# Mutational analysis of a nanobody designed against a chagasin-domain protein

Target sequence: MINYVFVNDLIEIQLEEPPNNRKWELDLPRGFQTIKGSYNPNGYTLIRKWVIQPLVPGEFTIYCYYRQLCCGNPIVETRAYRIIVQ

Starting nanobody sequence: QVQLVESGGGSVQPGESLRLSCQASGRSFSRYTMAWYRQAPGKQRELVARISTTGITFYGDSAWGRFTISRDNTRNTVYLQMTSLNVEDTAVYYCNGRDSLLVINQPREDYWGRGTQVTVSS

In silico complex, binder last:
């Protein structure tokens, strides 16, 4: 799925993160900034969130890596998001 | 949900001016990027002007130098001031709103008005 935005729009990423000794990592490309990040903001949803903002136009892929927090921190899942900034 | 209602269309002569208004109802107007599009018979819908949540404007080639988009967030209204109108400006003009927040991989809703007819004839 391709996500179309304008420069300075806000993009929200939500990822399920149960308490299982694993954590999502955001690999933010140059030309973006993080506005905020949070985990489980109401204690019930078990969701990792980021709000990010593109600062330049272009075509980008944003990667999120799900890492085990032990044993050399291997990646156990990857998410890729296609974004066209206009 | 946002509903958009345009007004201010009508018939004018070449060289005259016209001001379109778009009244938004619903929540969070200040979070929306607003735009005017137009469509003449037999032509594709084209962007006339766009205004961001912070007031940054962009104009399509047909509008540059003659039209001005503005917004009043306290009245939930966007305007298009058109000057130096000519016959080629005859079209239905549509108000458009798009949320400036995208939830990734989710559809982002565009909201469209019904349009208002602008006719320029001698």

The target was a proteinase inhibitor I42 chagasin domain-containing protein from Eubacteriales, and the binder was a 122-residue nanobody (VHH), numbered sequentially. All structures and binding effects were predicted computationally, and none was measured.

The site lay mainly on β-strands near the target's N terminus. In the starting design, CDR3 ran alongside target Leu10 to Glu12, held by backbone hydrogen bonds, while Thr33 in CDR1 and Arg50 in CDR2 rested against target Phe6. Each mutant was made from, and compared with, the best design so far, called the incumbent.

## T33K/N105S

Predicted binding was far weaker for T33K/N105S, and no reliable pose emerged. Thr33 had contacted target Phe6, while Asn105 in CDR3 had hydrogen-bonded to target Asn3 and touched Met1 and Tyr81. Lysine may have suited the aromatic ring poorly, or serine may have been too short to reach those partners.

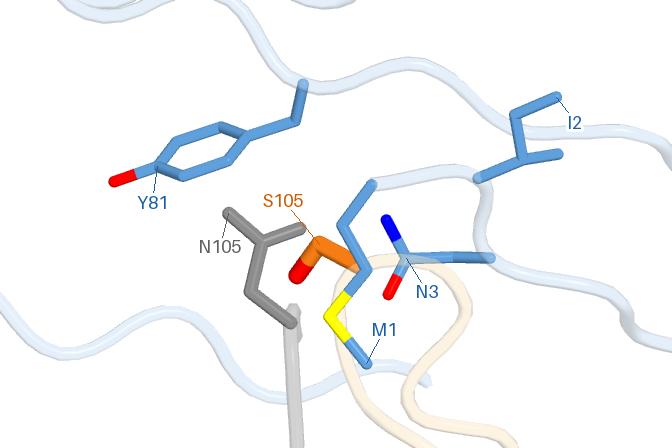
N105S laid onto the earlier pose near target Met1, Asn3 and Tyr81, with the old side chain gray, the new one orange and target residues blue. These views use one predicted model apiece and draw its polar contacts as dashes; a bond that most other predictions lack is treated as absent in the text.

## R98K/L102Y

The CDR3 mutant R98K/L102Y ranked lower and could not be placed with confidence. Arg98 had made no lasting target contact, whereas Leu102 had packed against target Asn3 and Val5 and paired its backbone with Leu10 and Glu12. Tyrosine may have crowded that spot, although it was not tested alone.

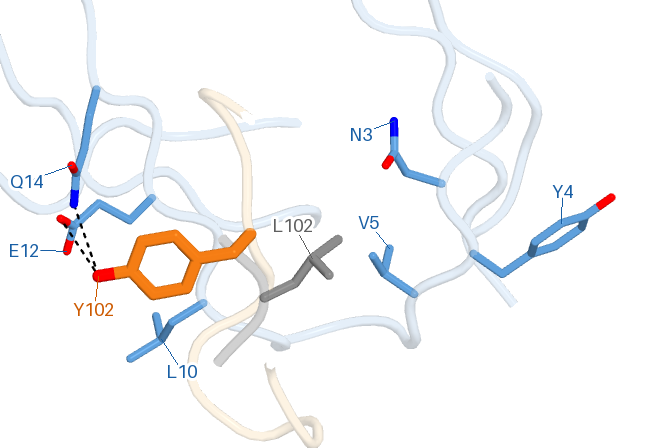
L102Y with target Asn3, Val5, Leu10 and Glu12.

## R98N

R98N left predicted affinity essentially unchanged, and the incumbent was retained. Neither arginine nor asparagine at this CDR3 position engaged the target steadily, suggesting that the positive charge was dispensable in this pose.

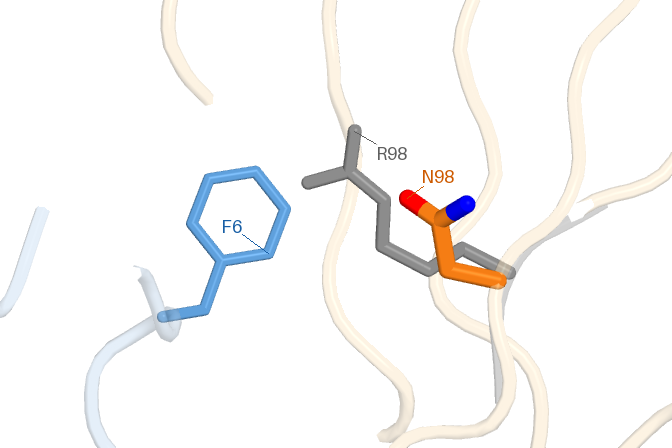
R98N beside target Phe6.

## R50F

R50F came out behind in the prediction. Arg50 had packed against target Phe6, but phenylalanine made no persistent contact. Arginine's flexible chain and flat guanidinium group can lie against an aromatic ring, and the shorter, stiffer replacement apparently could not reach the same position.

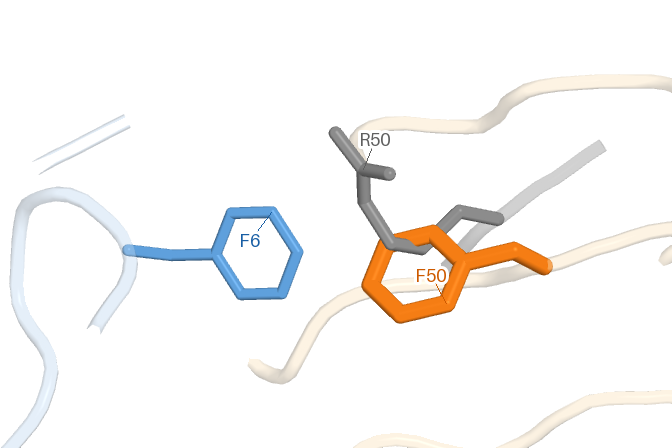
R50F near target Phe6.

## L102Q/P107S

Predicted affinity decreased sharply with L102Q/P107S in CDR3, and the pose became uncertain. Glutamine put a polar amide where leucine had met hydrophobic target Val5. Pro107 had no regular target contact, but replacing it may have loosened the loop.

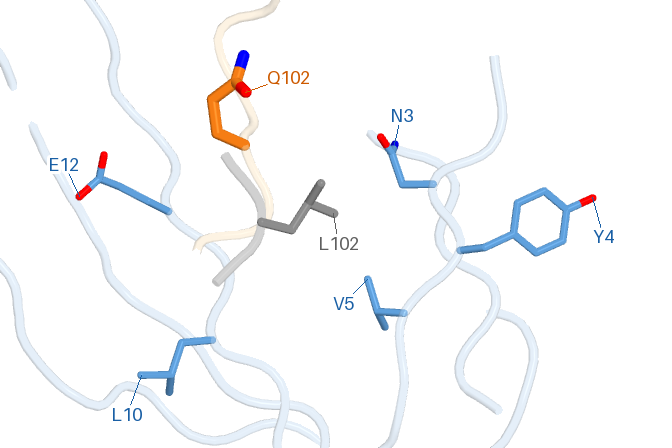
L102Q with target Asn3, Val5, Leu10 and Glu12.

## L101G/V103L

L101G/V103L, also in CDR3, ranked far lower and gave no dependable pose. Leu101 had covered target Leu10, and Val103 had only grazed target Glu12. Glycine removed a hydrophobic side chain and leucine replaced a strand-favoring valine, so either could have destabilized the backbone pairing.

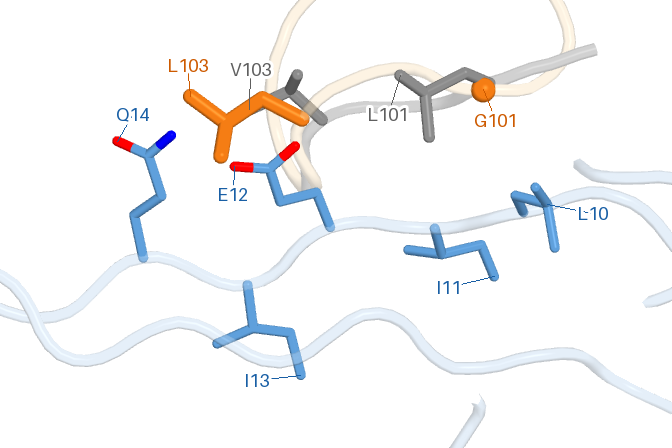
L101G/V103L along target Leu10 to Gln14.

## L102V/I104W

L102V/I104W was inferior by the predicted score, with no trustworthy pose. Ile104 in CDR3 had nestled among target Asn3, Ile11, Glu12, Ile13, Tyr81 and Ile83, with its backbone bonded to Glu12. Tryptophan may have overfilled this largely hydrophobic patch, or valine at 102 may have fallen short of target Val5.

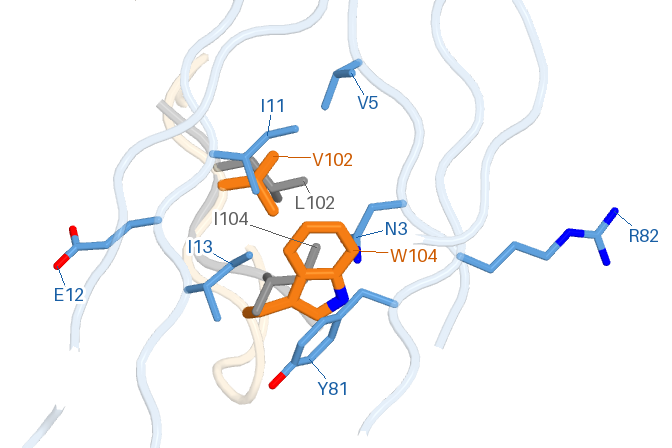
L102V/I104W with target Val5, Ile11, Ile13 and Tyr81.

## R50I/S100W

For R50I/S100W, predicted binding was much weaker and the complex was poorly defined. The mutations removed the arginine that had met target Phe6 and put a bulky indole at CDR3 position 100, whose backbone had bonded to target Leu10. Lost packing and crowding were both plausible causes.

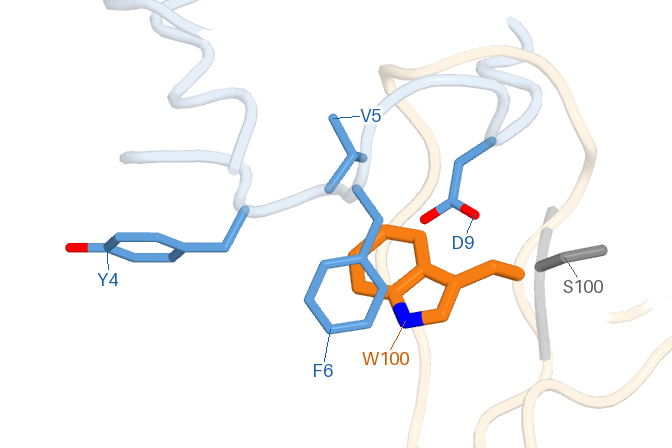
S100W laid onto the earlier pose near target Tyr4, Val5, Phe6 and Asp9.

## L102E/I104R

L102E/I104R came out far behind in the prediction and lacked a credible pose. Both CDR3 side chains had been aliphatic and had met nonpolar target residues, including Val5, Ile11 and Ile13. Burying charges there would probably have cost hydration with little in return.

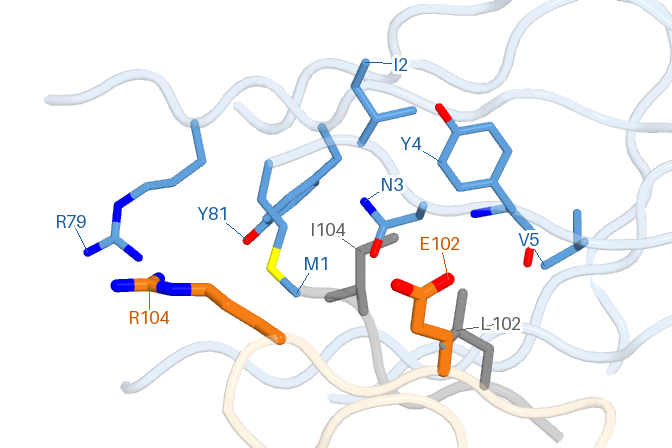
L102E/I104R laid onto the earlier pose near target Asn3, Val5 and Tyr81.

## Q106R/R108L

Predicted affinity increased with Q106R/R108L in CDR3, and this mutant became the incumbent. Gln106 had brushed target Met1 and Asn3, while Arg106 made no steady contact. Leu108 packed on target Met1, replacing arginine's salt bridge to Asp9 and hydrogen bond to the Tyr4 backbone.

The pose shifted, bringing binder Ser52, Ile56 and Phe58 of CDR2 onto target Phe6. Binder Ser100 lost its backbone bond to Leu10, and Ile104 lost contact with Asn3 and Ile83. Fuller enclosure of Phe6 may have outweighed the losses, but neither mutation could be credited alone.

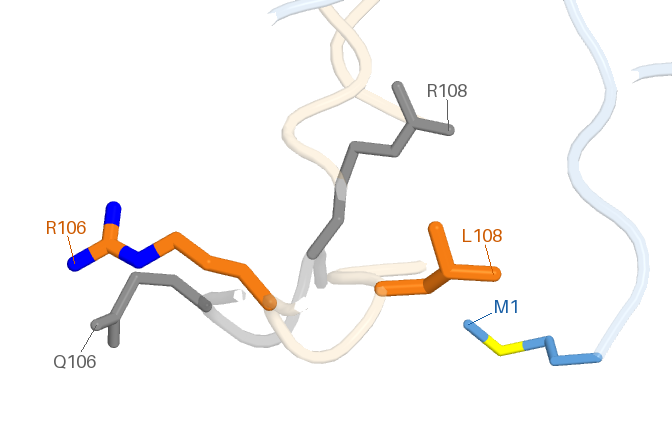
Q106R/R108L near target Met1, with the old binder laid onto the new pose.

## S52D/S100Y

S52D/S100Y ranked below the new incumbent. Tyr100 packed on target Leu10 and restored the backbone bond, but Asp52 lost serine's contact with target Phe6. The pose moved, and binder Thr33, Ile56 and Phe58 also left that ring. New contacts from binder Arg98 to Phe6 and Asp9, and from Leu101 to target Val51, apparently did not compensate.

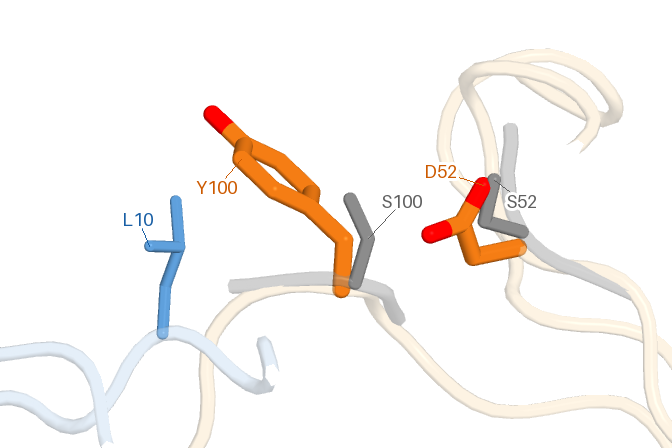
S52D/S100Y with target Leu10, with the old binder laid onto the new pose.

## S100A/V103K

Predicted binding was stronger for the CDR3 mutant S100A/V103K, which was carried forward. Ala100, like serine, only skimmed target Asp9 and Leu10. Lys103 packed against target Glu12 more fully than valine had, plausibly helped by its length and opposite charge, though it was not tested separately.

Binder Arg106 also formed a salt bridge with Glu12, and Ile104 regained target Ile83. Binder Asn105 exchanged a hydrogen bond to target Tyr81 for one to the Gln14 backbone.

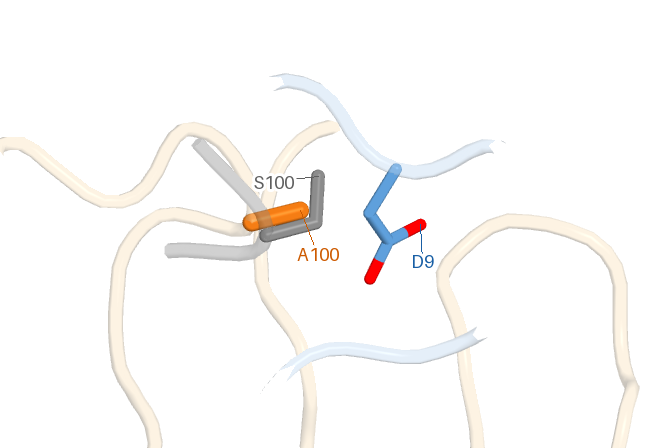
S100A beside target Asp9.

## L101Y

L101Y was superior by the predicted score and replaced the incumbent. Leucine at this CDR3 position had contacted target Leu10, Ile11 and Glu12. Tyrosine gave up Ile11 but kept the others and hydrogen-bonded to Glu12, so a ring with a polar tip appeared to suit this mixed surface. Binder Ile104 recovered target Asn3 and Asn105 its bond to Tyr81, while the Arg106 salt bridge disappeared.

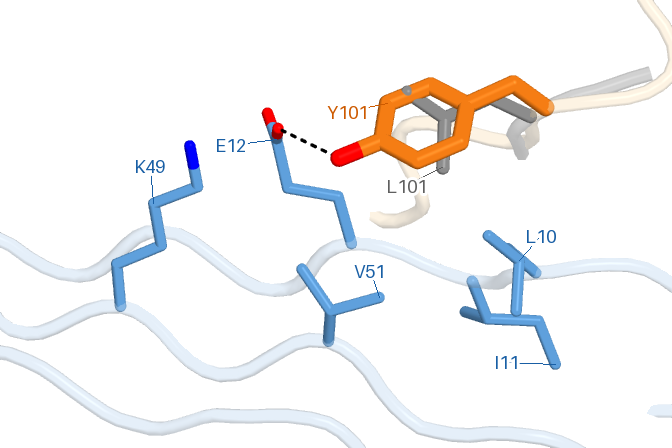
L101Y with target Leu10, Ile11, Glu12, Lys49 and Val51.

## R106T

With R106T in CDR3, predicted affinity decreased. Arg106 had no stable contact and threonine only brushed target Met1 and Asn3, so local contacts did not explain the result. Elsewhere, binder Arg50 lost its packing on target Tyr4 and hydrogen bond to Gln86, and Ser52 left Phe6. Binder Arg98 reached Phe6 and Asp9, and Ala100 bonded to the Leu10 backbone, suggesting an indirect effect on how the nanobody sat.

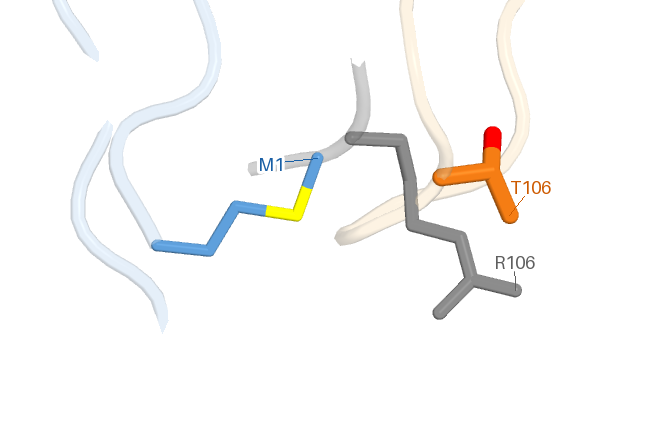
R106T near target Met1, with the old binder laid onto the new pose.

## L102A/N105M

L102A/N105M fell far behind in the prediction, leaving the binding mode unresolved. Alanine removed most of the CDR3 side chain that had covered target Asn3, Val5 and Ile11. Methionine lacked the amide with which Asn105 had bonded to target Tyr81 and the Gln14 backbone. Either loss could have mattered.

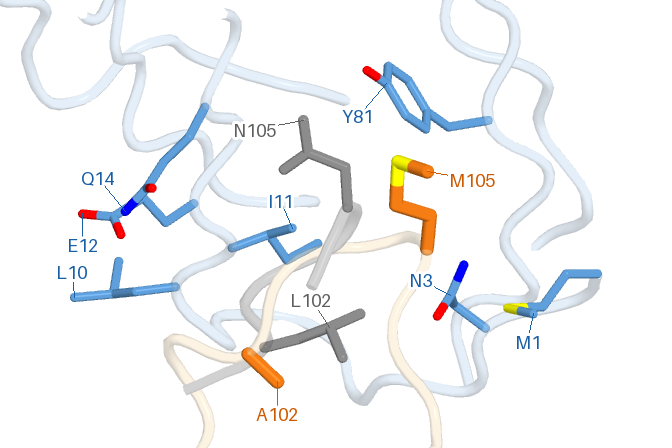
L102A/N105M with target Asn3, Ile11, Gln14 and Tyr81.

## Y101L/I104F

The CDR3 mutant Y101L/I104F ranked lower. Leu101 regained target Ile11 but forfeited the hydrogen bond to Glu12. Phe104 kept the backbone pairing and most of isoleucine's contacts, except target Ile13. Because leucine at 101 had already ranked below tyrosine, the decline could not be assigned to phenylalanine.

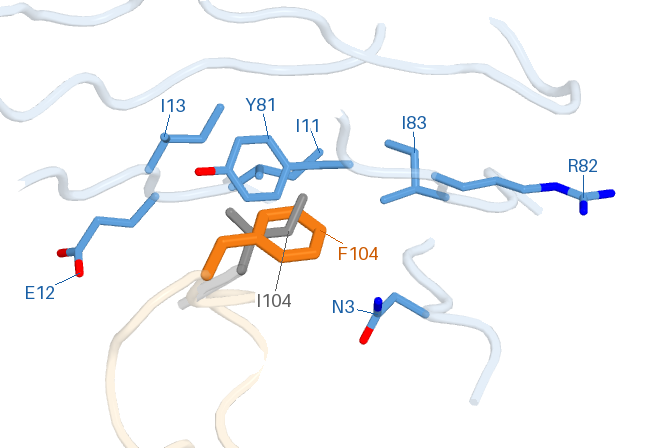
I104F with target Asn3, Ile11, Ile13, Tyr81 and Ile83.

## R50W/F58N

Predicted binding was much weaker with R50W/F58N in CDR2. Trp50 touched target Phe6 and Val7 but lost arginine's contacts with Tyr4 and Gln86. Asn58 barely reached Gln86, whereas Phe58 had packed on both it and Phe6. Binder Ser52 and Ile56 also left Phe6, and Leu102 left target Asn3. The cluster around Phe6 seemed to come apart, although binder Arg98 again reached Phe6 and Asp9, and Ala100 bonded to Leu10.

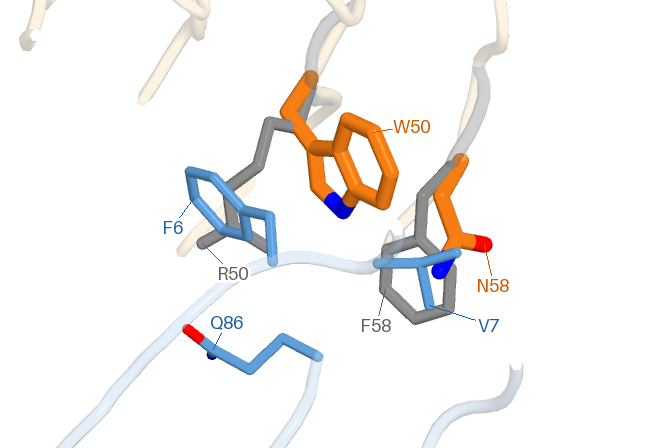
R50W/F58N near target Phe6, Val7 and Gln86, with the old binder laid onto the new pose.

## Final design

The best design carried S100A/L101Y/V103K/Q106R/R108L. It ranked far higher than the start, and its interface was predicted with confidence.

Final nanobody sequence: QVQLVESGGGSVQPGESLRLSCQASGRSFSRYTMAWYRQAPGKQRELVARISTTGITFYGDSAWGRFTISRDNTRNTVYLQMTSLNVEDTAVYYCNGRDAYLKINRPLEDYWGRGTQVTVSS

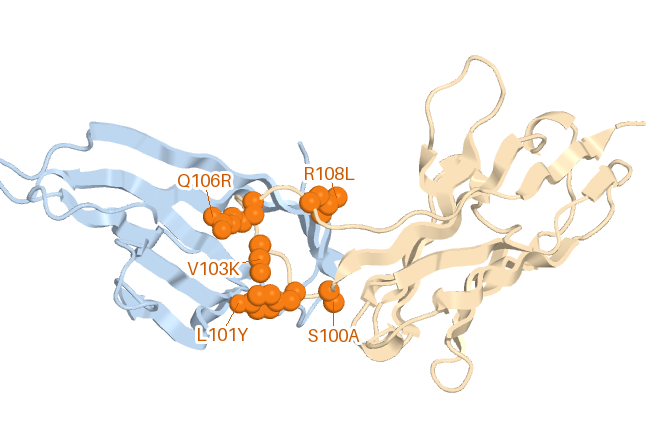
The final complex, with the target pale blue, the binder pale orange and side chains that differ from the start shown as orange spheres.

## What the predictions favored

The predictions favored a CDR3 strand paired with the backbone of target Leu10 and Glu12, with aliphatic Leu102 and Ile104 covering target Val5, Ile11, Ile13, Tyr81 and Ile83. Tyrosine was preferred over leucine at binder position 101, where it could both pack and hydrogen-bond to Glu12. The best design also had a small residue at 100, lysine at 103 against Glu12, and a hydrogen-bonding asparagine at 105.

They also favored enclosing target Phe6 with binder Thr33, Arg50, Ser52, Ile56 and Phe58, with Arg50 extending to target Tyr4 and Gln86. Arginine outranked threonine at 106 despite lacking a steady contact.

Mutants that replaced Arg50, Leu102 or Ile104, or put a large ring at 100, all ranked lower, although most carried a second mutation. Charges in the hydrophobic patch appeared best avoided, as did gaining a salt bridge to target Asp9 at the expense of CDR2 packing on Phe6.